Designing a nanobody against a PRC-barrel domain protein

The starting design is a nanobody of 124 residues, set against a PRC-barrel domain-containing protein from the TACK group of archaea. The structures and outcomes described here are all computed, with each predicted complex judged at its binding interface; nothing is measured.

Target sequence: MSSQEEETRTAYGFSIGDKVITDLGVLGTVEDIIDVQGKPYLLIRWKNKSKGAYGFEEIKRYGIKRAPS

Starting nanobody: QVQLVESGGGLVQAGDSLRLACAASGIPFDFFEVGWFRQAPGKEREYIARISSDGDDTYYADSVKGRYTISRDNAKNTAYLQMNSLKPEDTANYYCAARLYPPGRRRTPLPKYWGQGTQVTVSS

Residues are numbered sequentially along each chain, without an antibody numbering scheme. The nanobody sits mainly on two loops. In CDR1, Pro28 rests on the target's Ile34 and Leu43, and Asp30 forms a salt bridge with target Lys51. Phe31 lies over the target's Leu43, Lys51 and Gly52 and makes a backbone hydrogen bond with target Ala53, which Phe32 also touches.

In CDR3, Leu100 meets the target's Ala53 and Glu58. Tyr101 lies against the target's Trp46 and Ser50 and hydrogen-bonds to its Asn48 and Tyr54. Pro102 touches target Tyr62, and Pro103 nestles among the target's Thr22, Trp46, Tyr54 and Tyr62. Arg105 pairs with target Asp23, and Lys112 with target Glu58. This design is the first baseline, the best so far, on which each trial is built and against which it is judged.

1. What happens with Phe31Leu and Phe32Leu in CDR1, together with Arg105Pro in CDR3? The calculation strongly disfavors them and yields no reliable complex. The phenylalanines had covered the target strand around Gly52 and Ala53, while Arg105 paired with target Asp23. Leucine offers less surface, and proline has no charge and constrains the backbone, so any of the three could be responsible.

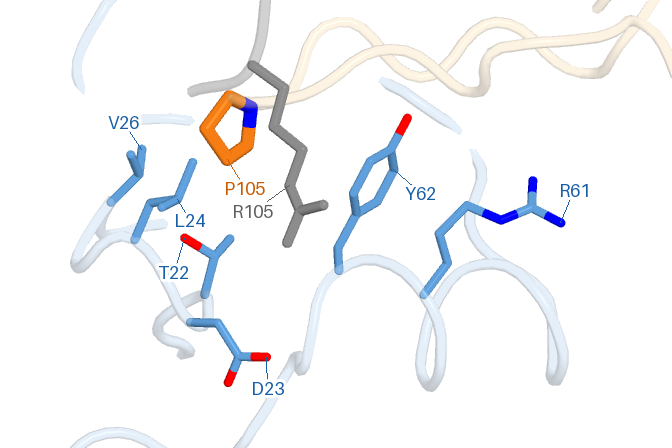
Arg105Pro near target Asp23, Leu24 and Tyr62, with the old side chain gray, the new one orange and target residues blue. Only one of the repeated predictions is pictured each time, with dashes for its possible hydrogen bonds; the description keeps to bonds found in a majority of the models.

2. How do Pro28Thr in CDR1 and Arg105His in CDR3 fare? This pair is strongly disfavored, and the nanobody cannot be placed with confidence. Threonine brings a hydroxyl to where proline met the target's greasy Ile34 and Leu43. Histidine, shorter than arginine and mostly neutral, is probably a poor partner for target Asp23.

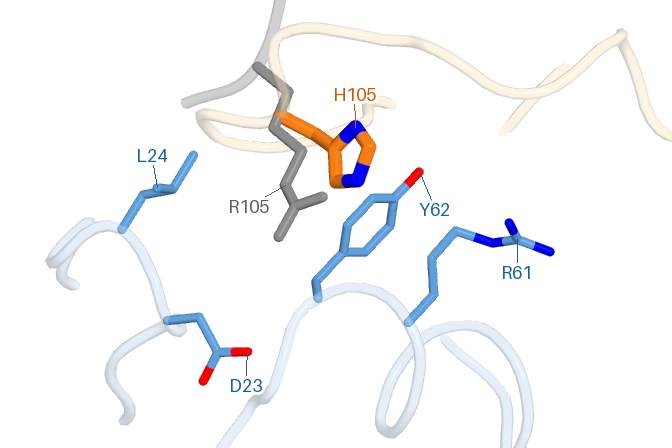
Arg105His beside target Asp23, Leu24, Arg61 and Tyr62.

3. What about Val34Met in CDR1 with Ser53Thr in CDR2? The calculation strongly favors the pair, which becomes the baseline. The contacts do not explain why: binder position 34 has no lasting contact with the target either way, and threonine only grazes target Lys51, as serine did. Position 34 usually faces a nanobody's core, so methionine might support the loops from within.

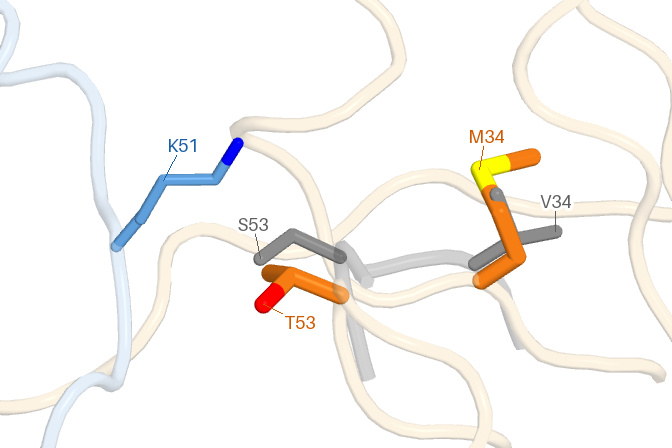
Ser53Thr and Val34Met, shown with target Lys51.

4. Does the design gain from Pro28Ile in CDR1 and Thr53Arg in CDR2? No, they are strongly disfavored, leaving no dependable pose. Isoleucine is nonpolar enough for the target's Ile34 and Leu43, but lacks the ring that may shape CDR1. Arginine also puts a positive charge near target Lys51, and the two effects cannot be separated.

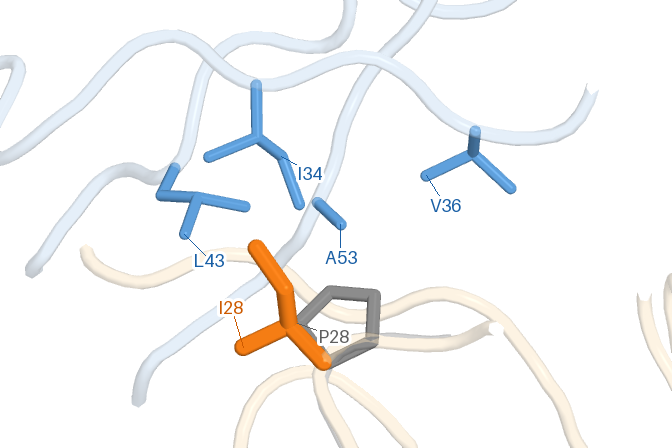
Pro28Ile laid onto the earlier design's pose, with target Ile34, Val36 and Leu43.

5. What follows from Phe31Tyr and Phe32Ala in CDR1, plus Lys112Asn in CDR3? The calculation comes down heavily against them. Tyr31 keeps the phenylalanine's packing and adds a hydrogen bond to target Glu31. But Ala32 no longer reaches target Ala53, and Asn112 gives up both target Tyr41 and the salt bridge to target Glu58. The binder's Tyr101 also loses the target's Trp46 and Asn48. These losses appear to outweigh the new bond.

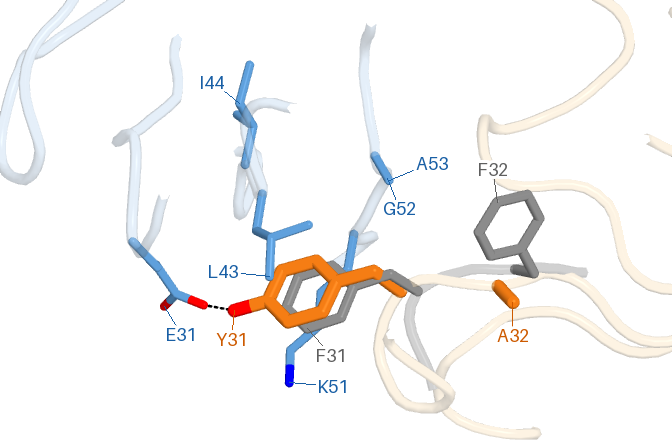
Phe31Tyr and Phe32Ala near target Glu31, Leu43, Lys51 and Ala53.

6. How does the calculation treat Ile27Ser in CDR1 and Tyr113Phe in CDR3? It strongly disfavors them. Serine loses isoleucine's faint touch on target Val36. Phe113 settles more firmly on the target's Val36 and Gln37 than tyrosine did, while neighboring Lys112 stops leaning on target Tyr41. Such small shifts hardly explain so large a drop; Ile27 may help hold CDR1 in shape.

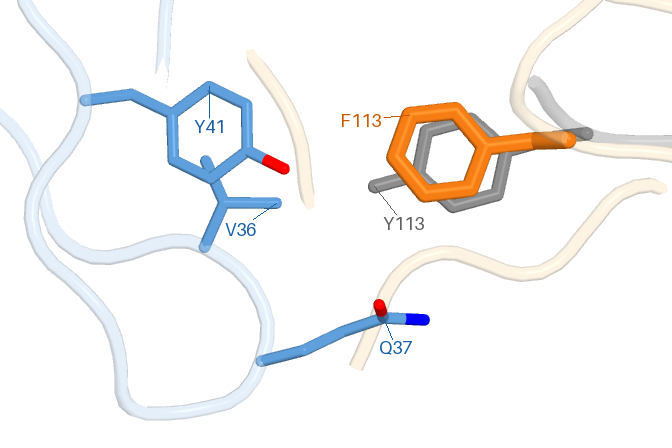
Tyr113Phe beside target Val36, Gln37 and Tyr41.

7. Suppose Phe31Tyr in CDR1 comes with Pro103Ile and Gly104Thr in CDR3: what then? The combination is strongly disfavored. Tyr31 again bonds to target Glu31, Ile103 keeps proline's partners and adds target Val26, and Thr104 only brushes target Leu24. Nearby, however, Tyr101 loses its bond to target Asn48, Pro102 leaves target Tyr62, and Arg107 replaces Arg105 as the partner of target Asp23. Replacing proline and glycine with branched residues plausibly reshapes the loop.

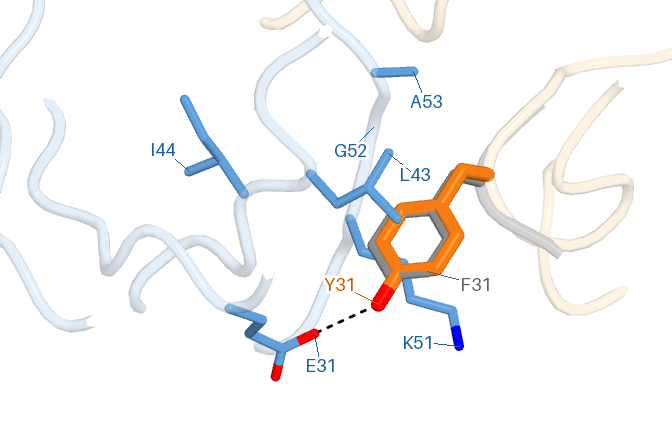
Phe31Tyr with target Glu31, Leu43, Lys51 and Gly52.

8. What do Pro102Leu and Pro103Phe do for CDR3? They are heavily disfavored by the calculation. Leu102 still touches target Tyr62, but Phe103 abandons the target's Thr22, Tyr54 and Tyr62 and lies against its Val26, Trp46 and Asn48. The binder's Tyr101 loses its hydrogen bond to that asparagine. The phenyl ring seems too large for the hollow that proline occupied.

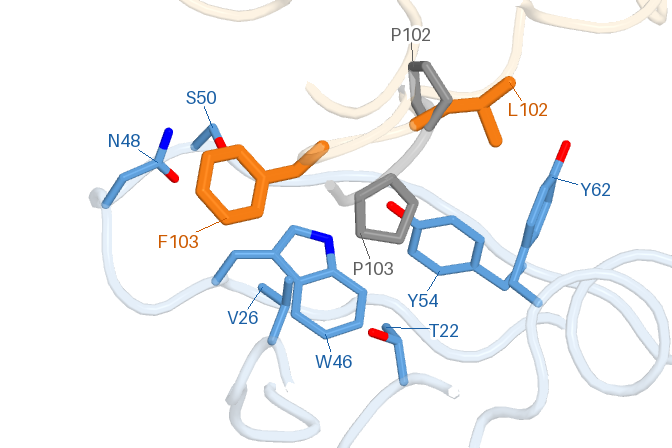
Pro103Phe and Pro102Leu among target Val26, Trp46, Asn48, Tyr54 and Tyr62.

9. Where do Ile27Leu in CDR1 and Leu100Pro in CDR3 leave the design? The calculation is about indifferent, and the baseline stays. Leu27 grazes target Val36 just as isoleucine did. Pro100 keeps target Glu58 and trades target Ala53 for Tyr54, while the binder's Phe31 picks up that alanine. Both positions seem to tolerate another nonpolar residue.

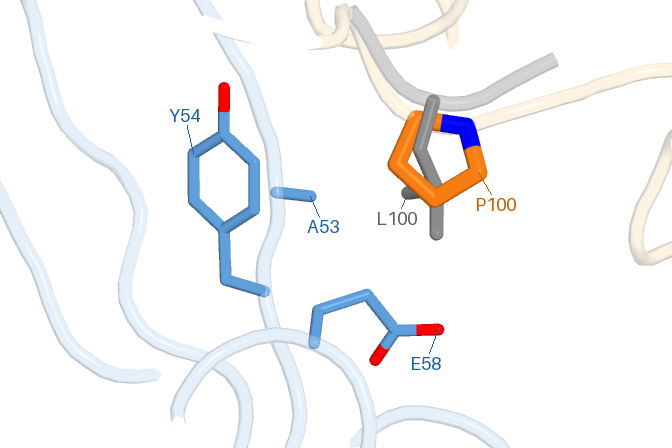
Leu100Pro beside target Ala53, Tyr54 and Glu58.

10. What is the effect of Phe32Tyr in CDR1 with Ser52Asp in CDR2? The pair is favored and is carried forward as the baseline. Tyr32 rests on target Ala53 as phenylalanine did, and Asp52, like serine, makes no lasting contact. The gains lie nearby: the binder's Thr53 now presses against target Lys51, its Asp54 forms a salt bridge with that lysine, and Leu100 reaches target Gly52, though Lys112 no longer leans on target Tyr41. A more acidic CDR2 may suit the lysine, but neither mutation is tested alone.

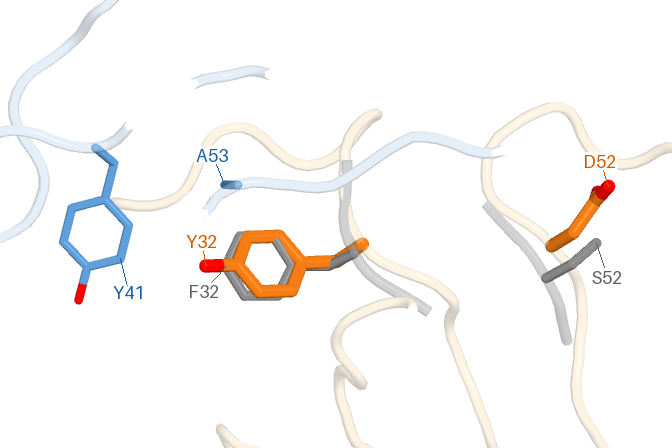
Phe32Tyr and Ser52Asp, shown with target Tyr41 and Ala53.

11. How does valine serve, as Tyr32Val in CDR1 and Pro103Val in CDR3? The calculation disfavors this variant. Val32 falls short of target Ala53. Val103 keeps most of proline's surroundings but loses target Tyr54, and the binder's Leu100 slips off the target's Gly52, Ala53 and Tyr54. Some new contacts form elsewhere, but apparently they do not make up for the thinner cover on this strand.

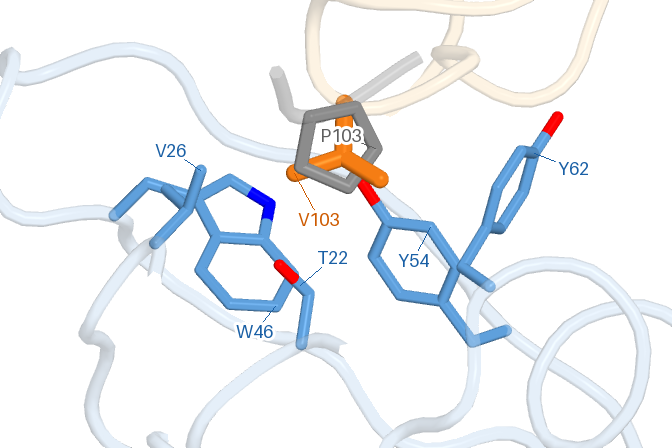
Pro103Val among target Thr22, Val26, Trp46, Tyr54 and Tyr62.

12. What comes of Tyr32Thr, Asp54Asn and Pro103Phe, one in each CDR? They are strongly disfavored. Thr32 loses target Ala53, and Asn54 exchanges the salt bridge for hydrogen bonds to target Lys51 and the backbone of target Lys49. Phe103 shifts toward target Asn48 as in trial 8, again leaving the target's Thr22, Tyr54 and Tyr62. The repeat supports the idea of a size limit there.

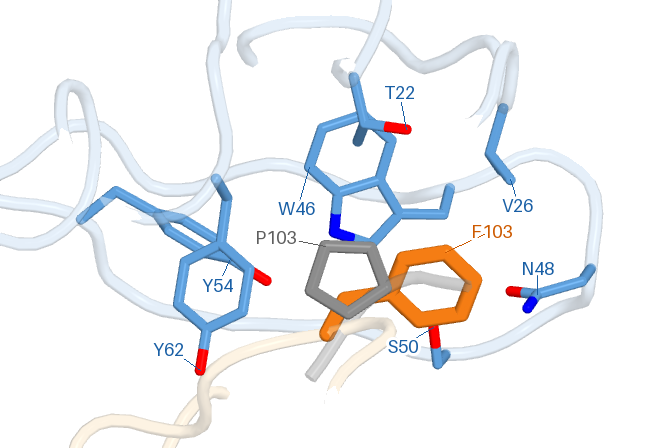
Pro103Phe with target Val26, Trp46, Asn48, Tyr54 and Tyr62.

13. Do Thr53Glu in CDR2 and Gly104Leu in CDR3 help? The calculation strongly disfavors them, and no trustworthy arrangement emerges. Glutamate might seem a natural partner for target Lys51, which threonine touched, but it joins an already acidic loop. Glycine sat just within reach of the target's Leu24 and Val26, so leucine may crowd them or strain the turn.

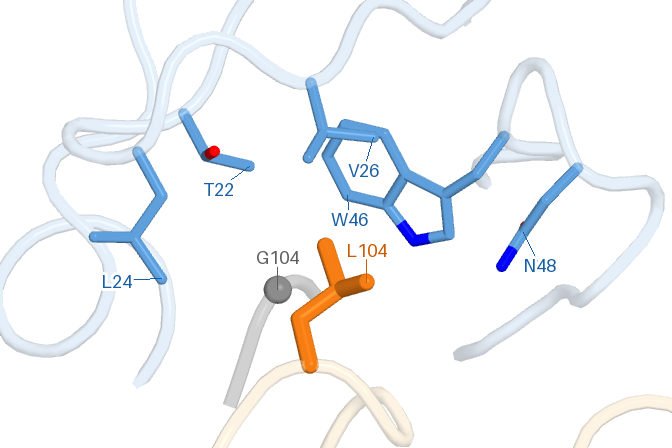
Gly104Leu near target Leu24, Val26 and Trp46.

14. What happens when Asp54Asn in CDR2 accompanies Lys112Glu in CDR3? The result is strongly disfavored. Asn54 lets go of target Lys51. Glu112 loses lysine's hydrogen bond to target Tyr41 and its salt bridge to target Glu58, and merely skims target Arg61. Charge matching probably matters here, since both pairings vanish and an acid now stands where it could repel Glu58.

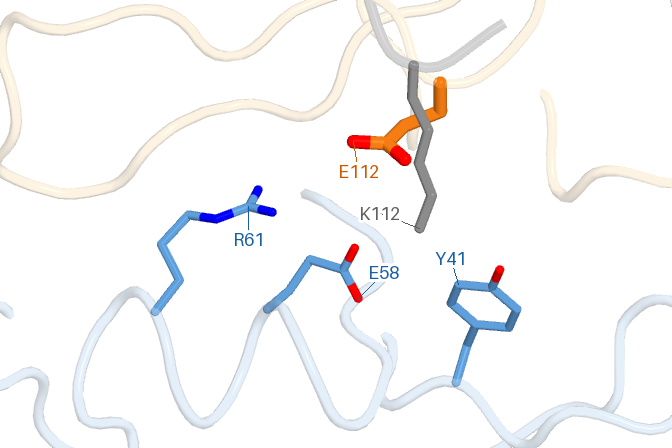
Lys112Glu beside target Tyr41, Glu58 and Arg61.

15. How do the CDR3 neighbors Gly104Leu and Arg105Tyr turn out? They too are strongly disfavored, with no convincing docked structure. In the baseline, Arg105 pairs with target Asp23, lies along the target's Leu24 and Tyr62, and bonds to the backbone of target Arg61. Tyrosine cannot supply that charge, although Gly104Leu, shared with trial 13, could be enough to explain the result.

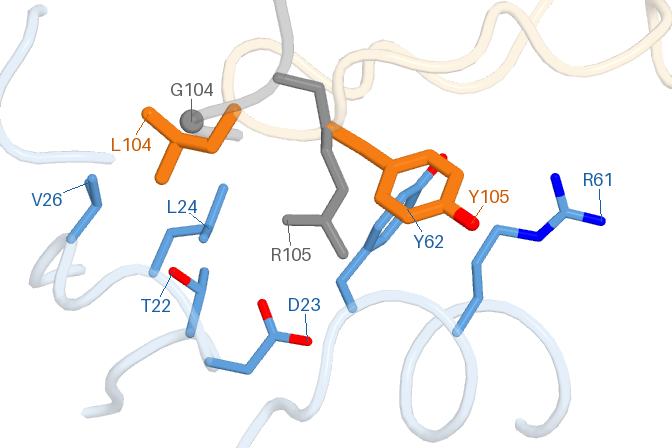
Arg105Tyr and Gly104Leu near target Asp23, Leu24, Val26 and Tyr62.

16. And Pro28Thr in CDR1 with Gly104Ile in CDR3? The calculation weighs heavily against these, and the pose is left uncertain. Pro28 had fitted against the target's Ile34, Val36 and Leu43, and Gly104 had barely met its Leu24 and Val26. Proline restricts a backbone and glycine frees it, so swapping either may change the shape of its loop.

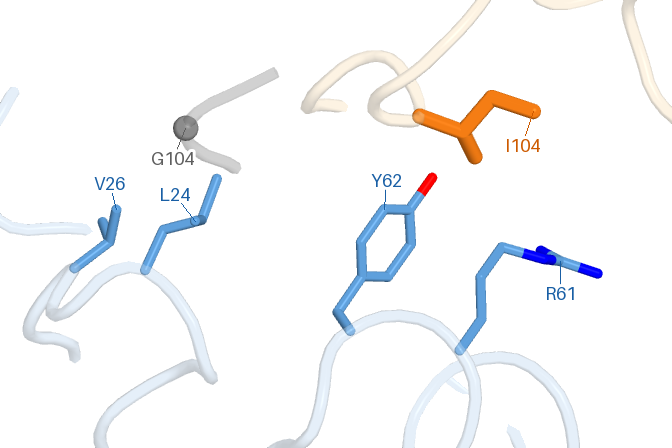
Gly104Ile laid onto the earlier design's pose, with target Leu24, Val26 and Tyr62.

17. What should we expect from Thr53His in CDR2, with Tyr101Phe and Pro103Glu in CDR3? The set is strongly disfavored and gives no credible complex. Histidine adds bulk beside target Lys51, and phenylalanine lacks the hydroxyl that presumably bonds to target Asn48. Glutamate would bring a charge among the target's Val26, Trp46, Tyr54 and Tyr62, a likely cost, though not one isolated here.

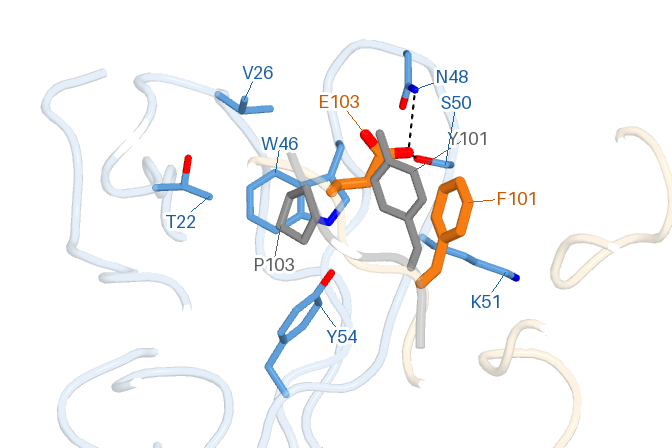
Pro103Glu and Tyr101Phe near target Val26, Trp46, Asn48 and Tyr54.

18. Is anything gained by Thr53Ile in CDR2, with Pro102Arg and Arg105Ala in CDR3? No, the calculation strongly disfavors them and settles on no reliable placement. Isoleucine removes a hydroxyl beside target Lys51. Arginine puts a long, charged chain where proline touched target Tyr62, and alanine is too short to span the target's Asp23, Leu24 and Tyr62. Moving the charge along the loop does not seem to compensate.

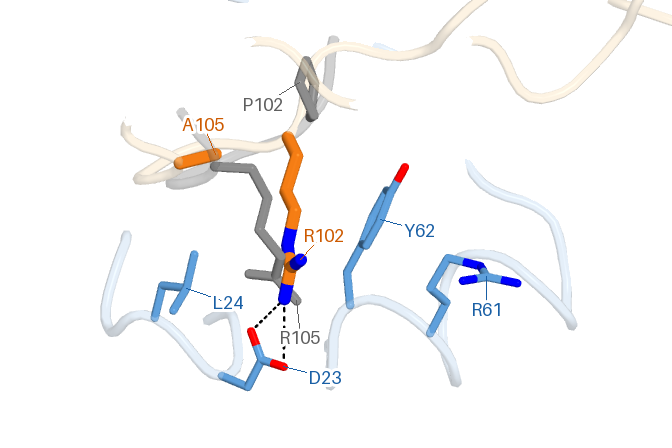
Arg105Ala and Pro102Arg beside target Asp23, Leu24, Arg61 and Tyr62.

19. What results from Glu33Asp in CDR1, with Arg99Glu and Pro102Ser in CDR3? The calculation favors them, and they enter the baseline. Binder positions 33 and 99 have no lasting target contact before or after. Ser102 stays against target Tyr62 and adds a hydrogen bond that proline could not make. Leu100 moves from the target's Gly52 and Ala53 to its Tyr62. Arg107 bonds to target Ser50 and the Asp30 backbone to target Lys51, while Arg105 loses its bond to target Arg61. The serine is an appealing explanation, but the other two mutations may contribute indirectly.

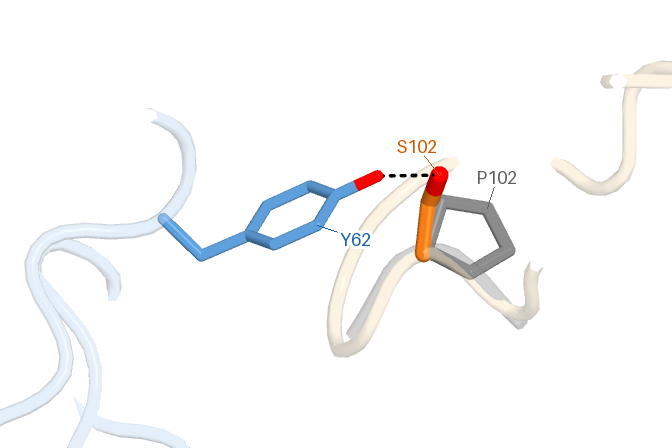
Pro102Ser beside target Tyr62.

That design is the best overall. It carries Val34Met and Ser53Thr from trial 3, Phe32Tyr and Ser52Asp from trial 10, and Glu33Asp, Arg99Glu and Pro102Ser from trial 19. The calculation strongly favors it over the start and predicts its interface with confidence, though whether it really binds is unknown.

Final nanobody: QVQLVESGGGLVQAGDSLRLACAASGIPFDFYDMGWFRQAPGKEREYIARIDTDGDDTYYADSVKGRYTISRDNAKNTAYLQMNSLKPEDTANYYCAAELYSPGRRRTPLPKYWGQGTQVTVSS

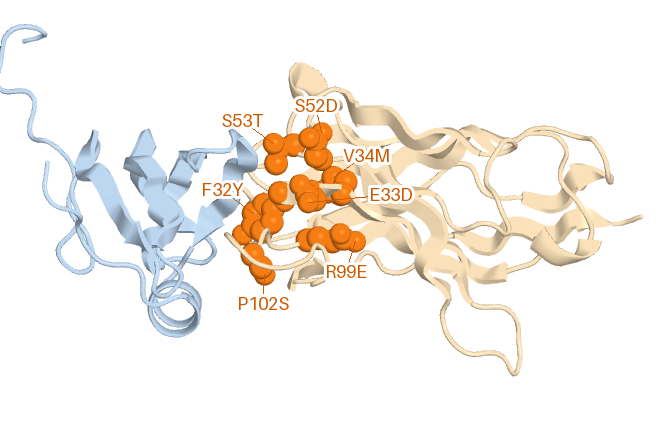
The whole final complex, with the target pale blue, the binder pale orange and side chains that differ from the start as orange spheres.

So what does this target want from a binder? Because the mutations come in groups, the lessons are inferences. In CDR3, the predictions favor a compact proline at 103 among the target's Thr22, Val26, Trp46, Tyr54 and Tyr62, followed by glycine at 104. They favor Tyr101 against target Trp46 and Asn48, a nonpolar residue at 100, and a small hydrogen-bonding residue at 102 beside target Tyr62. Arg105 is retained along target Leu24 and Tyr62, although its salt bridge is absent from the final model, and Lys112 supplies the positive charge for target Glu58.

In CDR1, the predictions favor Pro28 on the target's Ile34, Val36 and Leu43, with Phe31 and an aromatic ring at 32 covering the target strand from Lys51 to Ala53. In CDR2, they favor Thr53 and an acidic Asp54 around target Lys51. Changes away from the contacts, such as Met34, accompany every gain and deserve attention too.

The predictions lean against designs that put bulk or charge at 103, add a side chain at 104, shrink the ring at 32, replace Pro28, Thr53 or Arg105, or remove the charges at 54 and 112.